The surface this antibody Fv covers is made of two strands, the short loop between them and a neighbouring helix, all on a bacterial DUF4440 domain-containing protein.

Target sequence: MSILAKYNAAMEAKDEAAMNEILHDDYKFTMHASGNVLGKADVIKWAMSGDIKRDKIRVLFENDEIGVEHAFVTFNDGNTEAVMAVFKYQDGKMISLETGATKIPK

Starting design: VH: EVQLVQSGAEVKKPGESLKISCKGSGYTFTKYVIGWVRQMPGKGLEWMGDINTDDSLTYYSEKFKVQVTISADKSISTAYLQWSSLKASDTAMYYCARKKANSPNYYDYWGQGTLVTVSS VL: DIVMTQTPLSLSVTPGQPASISCRSSQSLRLIYGKTFLHWYLQKPGQSPQLLIYEVSKRFEGVPDRFSGSGSGTDFTLKISRVEAEDVGVYYCMQNYQLPHTFGQGTKVEIK

In silico complex, binder last:
Amino acid sequence: MSILAKYNAAMEAKDEAAMNEILHDDYKFTMHASGNVLGKADVIKWAMSGDIKRDKIRVLFENDEIGVEHAFVTFNDGNTEAVMAVFKYQDGKMISLETGATKIPK
Amino acid sequence: EVQLVQSGAEVKKPGESLKISCKGSGYTFTKYVIGWVRQMPGKGLEWMGDINTDDSLTYYSEKFKVQVTISADKSISTAYLQWSSLKASDTAMYYCARKKANSPNYYDYWGQGTLVTVSS
Amino acid sequence: DIVMTQTPLSLSVTPGQPASISCRSSQSLRLIYGKTFLHWYLQKPGQSPQLLIYEVSKRFEGVPDRFSGSGSGTDFTLKISRVEAEDVGVYYCMQNYQLPHTFGQGTKVEIK
């Protein structure tokens, strides 16, 4: 029903078709550690790869313009981050993602 | 035709201020990041920082963070590099370059360079 | 900071012969699904840098196919299959995997 709920289900199922419907064609993910921006195609390839696991997902706020959630993200090198994610919506699709992360010591 | 045109060469004294410019044309300015790169005489390339031209979000190398200010005026498709107080060690060639705001993330077009000479 | 180390720093090549330039990063530049943030630039004498290869092995538009890139993780190579006079200049590898972005020291290629 909600955009975040659909996104979280699609990520869990690695559902490429659903991800293509949820993400706006101009989607951008801003990566502050590098200053790089990943587009829709790169993000979907990443989602399908299994290179990350998301855990303990909490939706903190959502309306028609914005969605906010927190999760623990474990990367394929074993590092875990506590990630606050802010999604913006346009035309009922996710158009951007920006994150803040706290490194969890091993 | 994509162009990045930089302001002309500068000869300055230590302690003076300076603002050099990089004007983009032939493309949508706000779809690209502008980066600044220093090349000291006879030396290699050093990344100074990037600015996202649509929202002015700016990333600096720590080496340059307190030395320069990077800014942009998207209404005239122009990025700037600015010193409040030049030092002789700022003598160098300064390039601007554009990088697509989305993937792929590489500098594809470069300005012609601005030579800044600082001498007492 | 990620240190980018190029070898050799200087290369004299007979026209028509191959050239090879190595670039080593102090840590992996590989991010998601193998996407690797390593790029190669050429600065010809008196000119601005120009992009040759992006993401390890992808040739930028207009770059001749005698230029090729390879490598993974921390070790990367730029090859010129047959060096021409117009290939003279300084070659730089560059990473934008993390801030600050860094260049290698450069490899000067000359014709002998």

Numbering runs sequentially along each chain. Binder residues are marked VH or VL, and unmarked residues belong to the target. At the start, CDR-H3 lies along the strand at Asn36 and Val37, CDR-L3 meets the loop at Ala33 and Ser34, and CDR-L1 reaches Asp42 and Trp46 in the helix. Nothing here is measured: the structures are computed, and each effect on binding reflects how a prediction judges the interface.

## VL positions 37 and 99

What happens with VL Phe37→Ser/Leu99→Ser? The phenylalanine rests against Asn36, while the leucine covers Ala33 and Ser34 and shares a backbone hydrogen bond with Ala33.

Predicted affinity falls, and the starting design stays. The variant cannot be placed reliably on the target, so its contacts are unknown, and neither mutation can be blamed alone.

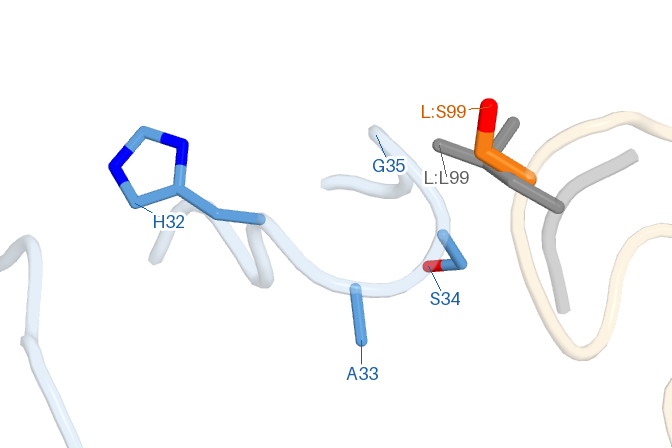
VL Leu99→Ser beside target His32 to Gly35, with the old side chain gray, the new one orange and target residues blue. These views use one predicted model apiece and draw its polar contacts as dashes; the text goes by what most predictions agree on, which may be fewer bonds.

## VL position 96

VL Asn96 hydrogen-bonds to Asn36 through both backbone and side chain. What does VL Asn96→Ile do?

Predicted binding is about the same, and the mutation is not kept. Isoleucine retains only the backbone bond, which suggests that the side-chain bond adds little.

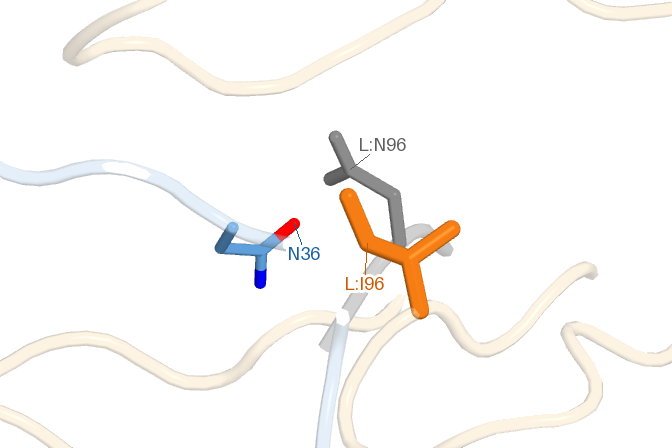
VL Asn96→Ile next to target Asn36.

## VH position 102

How does VH Asn102→Val fare, in CDR-H3, where the asparagine only grazes Val37?

It comes out ahead in the prediction and becomes the best design so far. Valine nestles against Lys28, Val37 and Leu38. A compact nonpolar group probably suits those aliphatic residues and the hydrocarbon stem of the lysine better than an amide does.

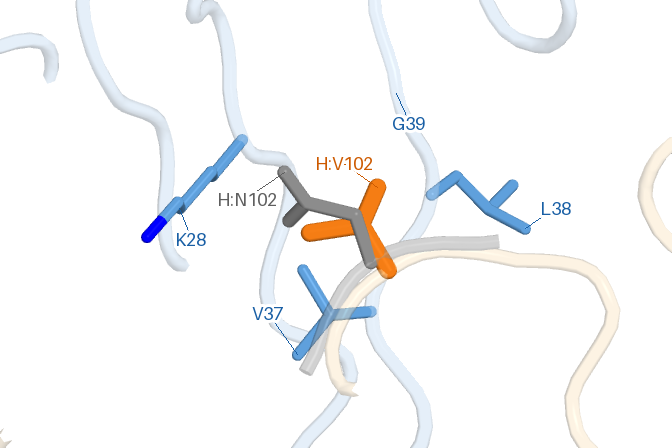
VH Asn102→Val among target Lys28, Val37, Leu38 and Gly39.

## Threonine at VH 102

With that valine touching Lys28, Val37 and Leu38, what should we expect from VH Val102→Thr?

Predicted binding is weaker, so valine stays. Threonine holds on to Leu38 alone, and neighbouring VH Ser103 loses its own packing there. Since threonine has nearly the shape of valine, with a hydroxyl replacing a methyl, polarity is the likely cost.

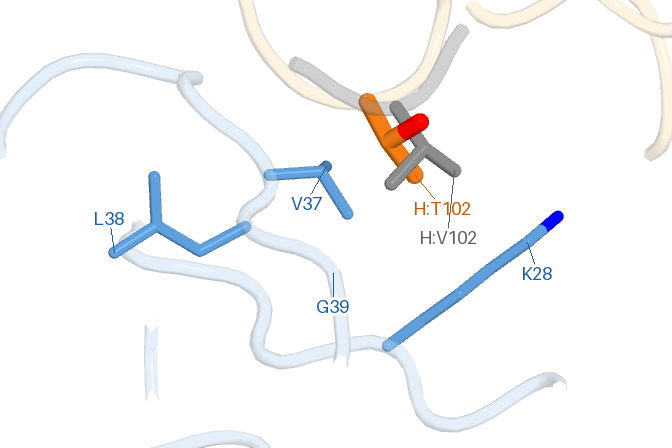
VH Val102→Thr with target Lys28, Val37, Leu38 and Gly39.

## VH position 105 and VL position 33

VH Asn105 lies against Asn36, and VL Tyr33 sits among Phe29, Met31, Leu38 and Trp46. Where does VH Asn105→Gly/VL Tyr33→Phe take us?

The pair is predicted to impair binding and is dropped. Phenylalanine keeps the ring's contacts, but glycine hardly reaches Asn36. VH Ser103 also comes away from Leu38, and VL Lys35 loses its salt bridge to Asp42. Removing the asparagine may loosen CDR-H3, though the missing tyrosine hydroxyl could matter too.

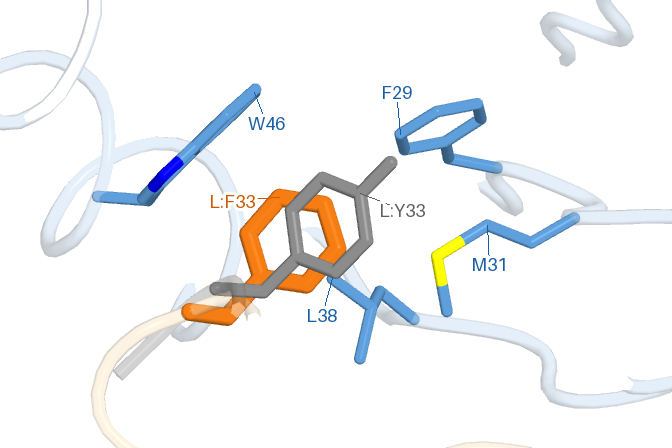
VL Tyr33→Phe among target Phe29, Met31, Leu38 and Trp46.

## VL position 98

What comes of VL Gln98→Asn, which shortens a CDR-L3 side chain in light contact with Ala33 and Ser34?

The prediction stays about level, and glutamine remains. Asparagine brushes the same residues. Elsewhere, a salt bridge from VL Arg30 to Asp77 disappears without evident cost.

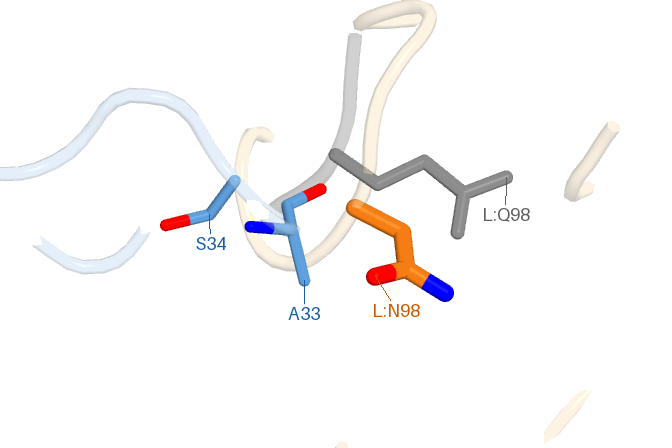
VL Gln98→Asn near target Ala33 and Ser34.

## VL position 31

In CDR-L1, VL Leu31 has no consistent contact with the target. How does the design respond to VL Leu31→Pro?

Predicted affinity hardly moves, and leucine is retained. Proline finds no steady partner either, and the loop in this arrangement seems to tolerate its restricted backbone.

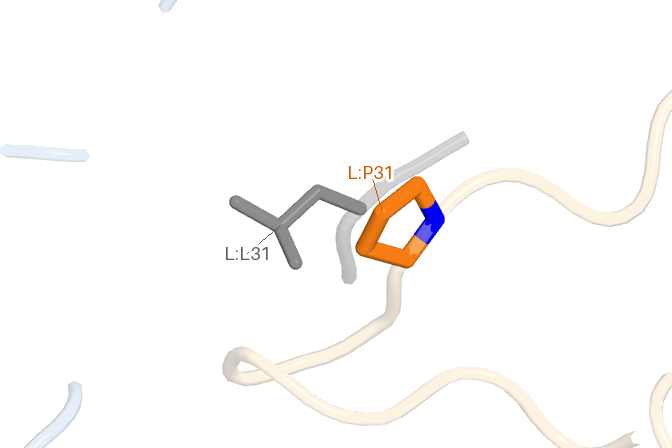
VL Leu31→Pro, with no target residue close enough to draw.

## VL position 32

And VL Ile32→Leu, next door, where the isoleucine also lacks a lasting contact?

The variant roughly ties in the prediction and is set aside. Leucine does reach Phe75, but a new hydrophobic contact outside the main site apparently need not bring a gain.

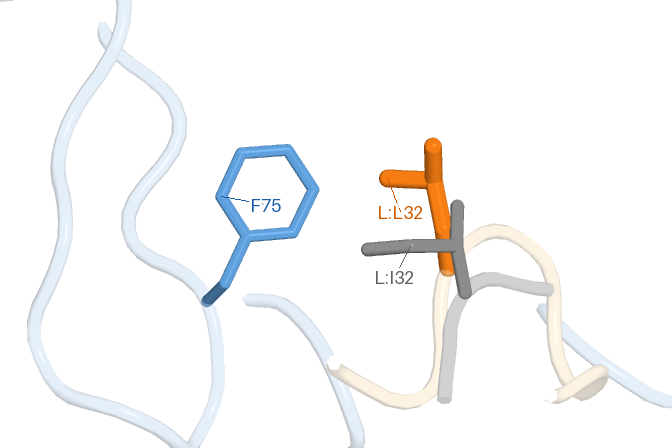
VL Ile32→Leu beside target Phe75.

## VL position 30

VL Arg30 leans on Asp77 and forms a salt bridge with it. What is the effect of VL Arg30→Gln?

Predicted binding is essentially unchanged, and arginine stays. Glutamine makes no stable contact, and VL Tyr33 loses touch with Phe29. The salt bridge may be worth little because water competes well for charges at the rim of an interface.

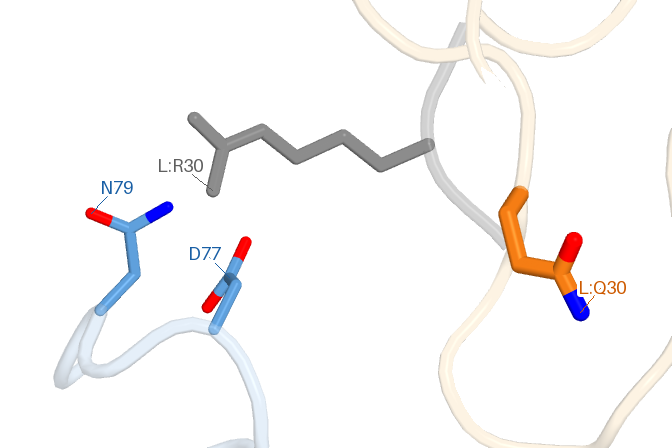
VL Arg30→Gln near target Asp77 and Asn79.

## Tyrosine at VH 102

What if VH Val102→Tyr puts an aromatic ring where valine meets Lys28, Val37 and Leu38?

This variant comes out behind in the prediction, leaving valine in place. Tyrosine touches Lys28, Val37 and Gly39, but both it and VH Ser103 lack the contact with Leu38. A new hydrogen bond from VH Lys99 to Asn36 does not compensate. The ring is perhaps too bulky for the loop to sit as well against the strand.

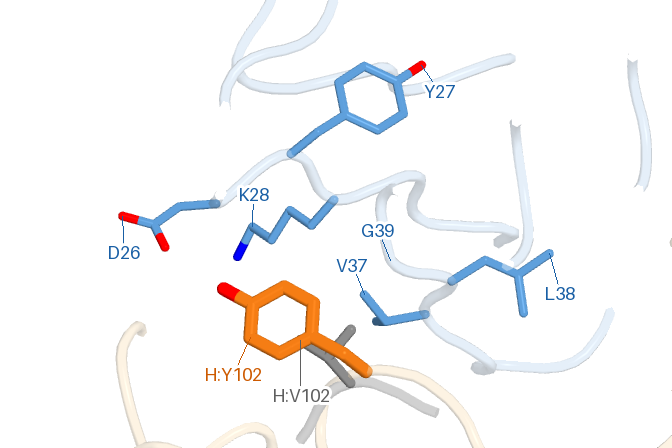
VH Val102→Tyr with target Asp26 to Lys28 and Val37 to Gly39.

## Histidine at VL 99

VL Leu99 lies over Ala33 and Ser34, its backbone bonded to that of Ala33. How does VL Leu99→His compare?

Predicted affinity falls, and leucine is kept. Histidine preserves the backbone bond, touches Ser34 and adds a hydrogen bond to the Ser34 backbone, but it no longer packs against Ala33. Contacts from VH Tyr59 to His32, VL Arg30 to Asp77 and VL Tyr33 to Met31 also go. Leucine's nonpolar fit over this loop seems more valuable than the added polar bond.

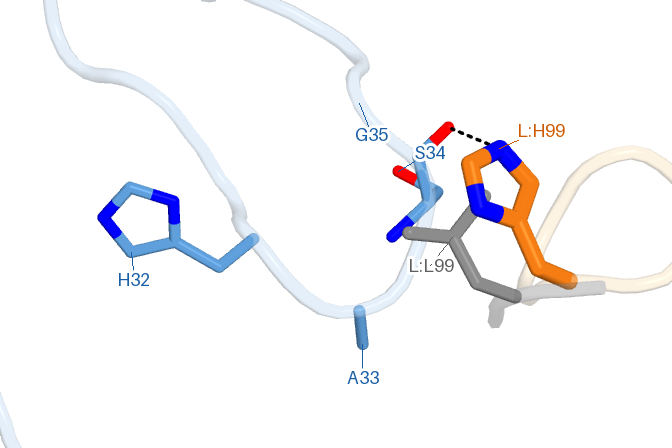
VL Leu99→His against target His32, Ala33, Ser34 and Gly35.

## VL positions 96 and 99

What about VL Asn96→Ser/Leu99→Glu? In the best design so far, the asparagine bonds to Asn36 through its backbone, and the leucine has the same hold on Ala33 and Ser34.

Predicted binding is far weaker, and the pair is discarded. No dependable arrangement of the complex emerges. Placing a charge where leucine meets a small uncharged patch is a plausible cause, but the serine's share cannot be separated.

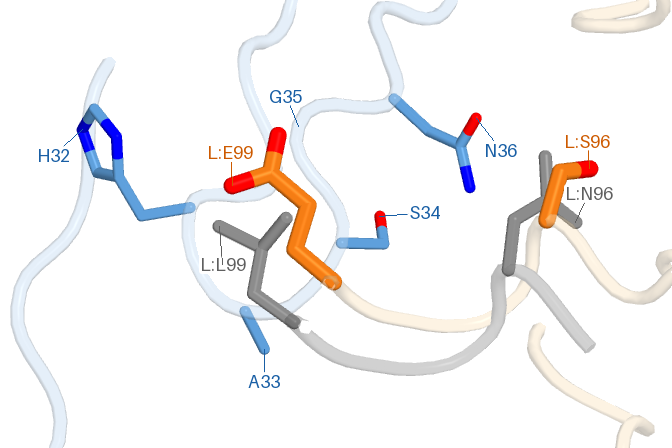
VL Asn96→Ser/Leu99→Glu with target His32 to Asn36.

## VL position 97

VL Tyr97 just skims Ser34. What follows when VL Tyr97→Asn replaces its ring with an amide?

The prediction shows no clear difference, so tyrosine remains. Asparagine touches Ser34 just as lightly, suggesting that the ring contributes little to the interface.

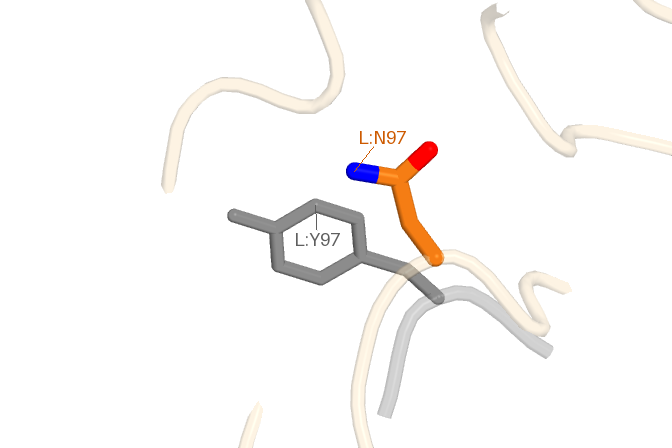
VL Tyr97→Asn, with no target residue near enough to appear.

## Glycine at VL 32

What does VL Ile32→Gly do, removing a CDR-L1 side chain that has no regular partner on the target?

Predicted affinity rises sharply, making this the best design so far. Glycine itself only grazes Trp46 and Asp51, but VL Leu31 now rests on Trp46, and VL Tyr33 both packs against Asp42 and hydrogen-bonds to it. VL Arg30 leaves Asp77, and VH Val102 leaves Leu38. Glycine's small size and backbone freedom probably let the loop settle onto the helix in a way that neither isoleucine nor leucine allows.

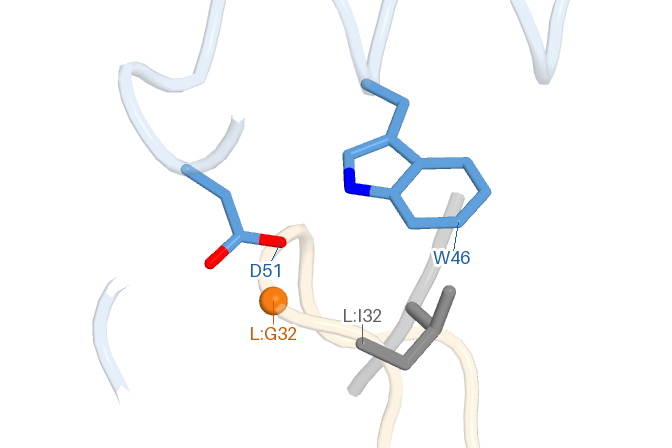
VL Ile32→Gly near target Trp46 and Asp51, with the old binder laid onto the new pose.

## VH positions 100 and 104

Neither VH Lys100 nor VH Pro104 engages the target steadily. How does CDR-H3 take VH Lys100→Gly/Pro104→Ser?

The pair is predicted to improve binding, and both mutations join the best design so far. The new residues make no steady contact either. Between them, however, VH Ser103 trades its packing against Leu38 for a hydrogen bond to the Gly39 backbone, while VL Lys35 loses its packing against Asp42. A more pliable loop may fit the strand better, though neither mutation can be credited alone.

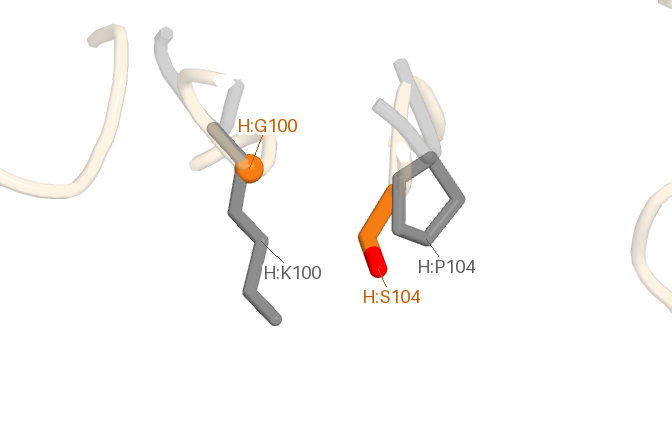
VH Lys100→Gly/Pro104→Ser, with no target residue within drawing distance.

## VH position 59

In CDR-H2, VH Tyr59 hydrogen-bonds to His32 and lies against Gly35. What would you expect of VH Tyr59→Gln?

Predicted affinity holds roughly steady, and the mutation is not carried forward. Glutamine has no lasting contact, and VL Phe37 also loses its packing against Asn36. The contacts do not explain why these losses cost so little.

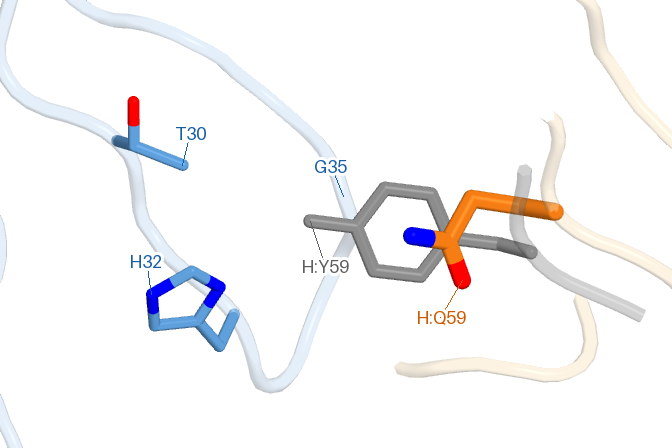
VH Tyr59→Gln near target Thr30, His32 and Gly35.

## VH position 105 and VL position 99

How does VH Asn105→Leu/VL Leu99→Phe turn out? The asparagine touches Asn36 and hydrogen-bonds to the Val37 backbone, while VL Leu99 covers Ala33 and Ser34 and bonds to the Ala33 backbone.

The variant comes out behind in the prediction, and neither mutation is kept. VH Leu105 still meets Asn36, but its side chain cannot hydrogen-bond. VL Phe99 shifts to Ser34 and Gly35, giving up Ala33. Hydrogen bonds from VH Tyr59 to His32, VL Tyr33 to Asp42 and VL His101 to Ser34 vanish as well. Either mutation, or both, could be responsible.

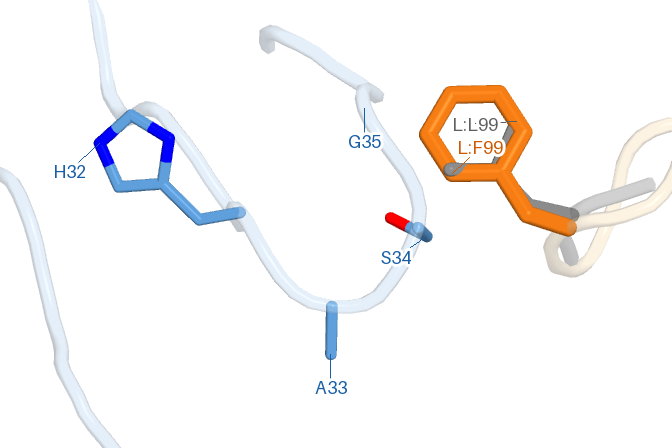
VL Leu99→Phe beside target His32, Ala33, Ser34 and Gly35.

## Leucine at VL 37

The ring of VL Phe37 presses on Asn36. What happens when VL Phe37→Leu makes this side chain aliphatic?

Predicted binding weakens, so phenylalanine stays. Leucine scarcely reaches Asn36, VL Tyr33 loses its hydrogen bond to Asp42, and VL Lys35 comes off Leu38. Asp51 gains a salt bridge from VL Arg30 and a backbone hydrogen bond from VL Tyr33. Since VH Tyr59→Gln loses the same Asn36 packing at little cost, the ring may matter more for positioning CDR-L1.

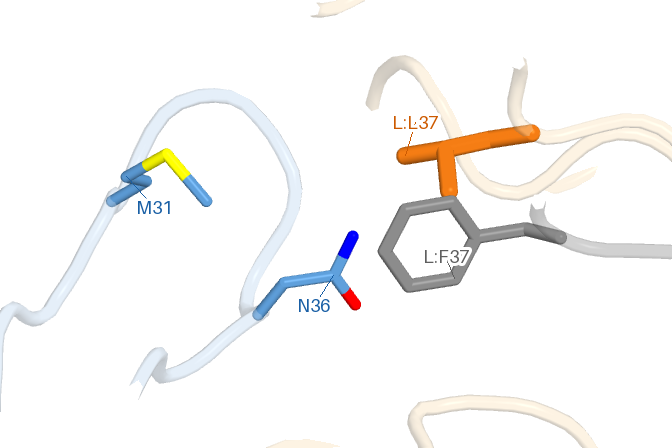
VL Phe37→Leu with target Met31 and Asn36.

## The resulting design

The best design overall carries VH Lys100→Gly/Asn102→Val/Pro104→Ser and VL Ile32→Gly. Its predicted binding is far stronger than that of the start, and its interface is modelled with confidence.

Final design: VH: EVQLVQSGAEVKKPGESLKISCKGSGYTFTKYVIGWVRQMPGKGLEWMGDINTDDSLTYYSEKFKVQVTISADKSISTAYLQWSSLKASDTAMYYCARKGAVSSNYYDYWGQGTLVTVSS VL: DIVMTQTPLSLSVTPGQPASISCRSSQSLRLGYGKTFLHWYLQKPGQSPQLLIYEVSKRFEGVPDRFSGSGSGTDFTLKISRVEAEDVGVYYCMQNYQLPHTFGQGTKVEIK

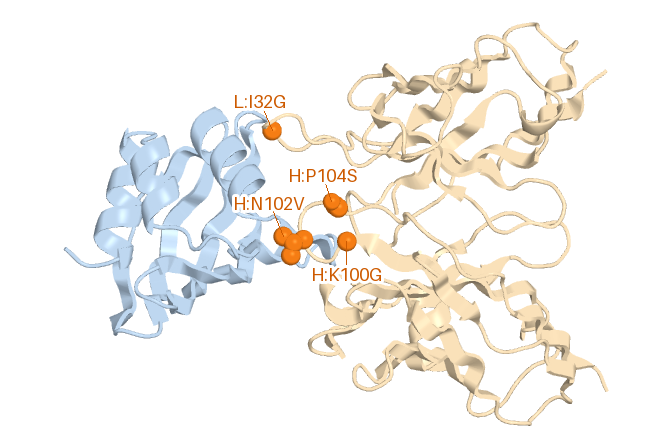
The whole final complex, with the target pale blue, the binder pale orange and side chains that differ from the start as orange spheres.

So what does this target want from a binder? Along the strand, the predictions favor a compact nonpolar residue at VH 102, where valine meets Lys28 and Val37 and does better than asparagine, threonine or tyrosine. Polar contacts surround it: VH Ser103 bonds to Asp42 and the backbones of Val37 and Gly39, VH Asn105 to the Val37 backbone, and VH Lys99 and the VL Asn96 backbone to Asn36.

At the target loop, they favor leucine at VL 99 over Ala33 and Ser34, with VL His101 bonding to the Ser34 backbone. Every variant replacing that leucine falls behind, although only histidine is tested alone. At the helix, they favor glycine at VL 32, with VL Leu31 and VL Tyr33 against Trp46, and VL Tyr33 and VL Lys35 engaging Asp42. The aromatic ring at VL 37 appears to support this arrangement.

The predictions thus favor giving the binder's loops room to settle, with VL Gly32 and the pair VH Gly100/Ser104, while avoiding polar or bulky replacements at VH 102 and VL 99 and a smaller side chain at VL 37. They show little reward for outlying contacts with Phe75 or Asp77.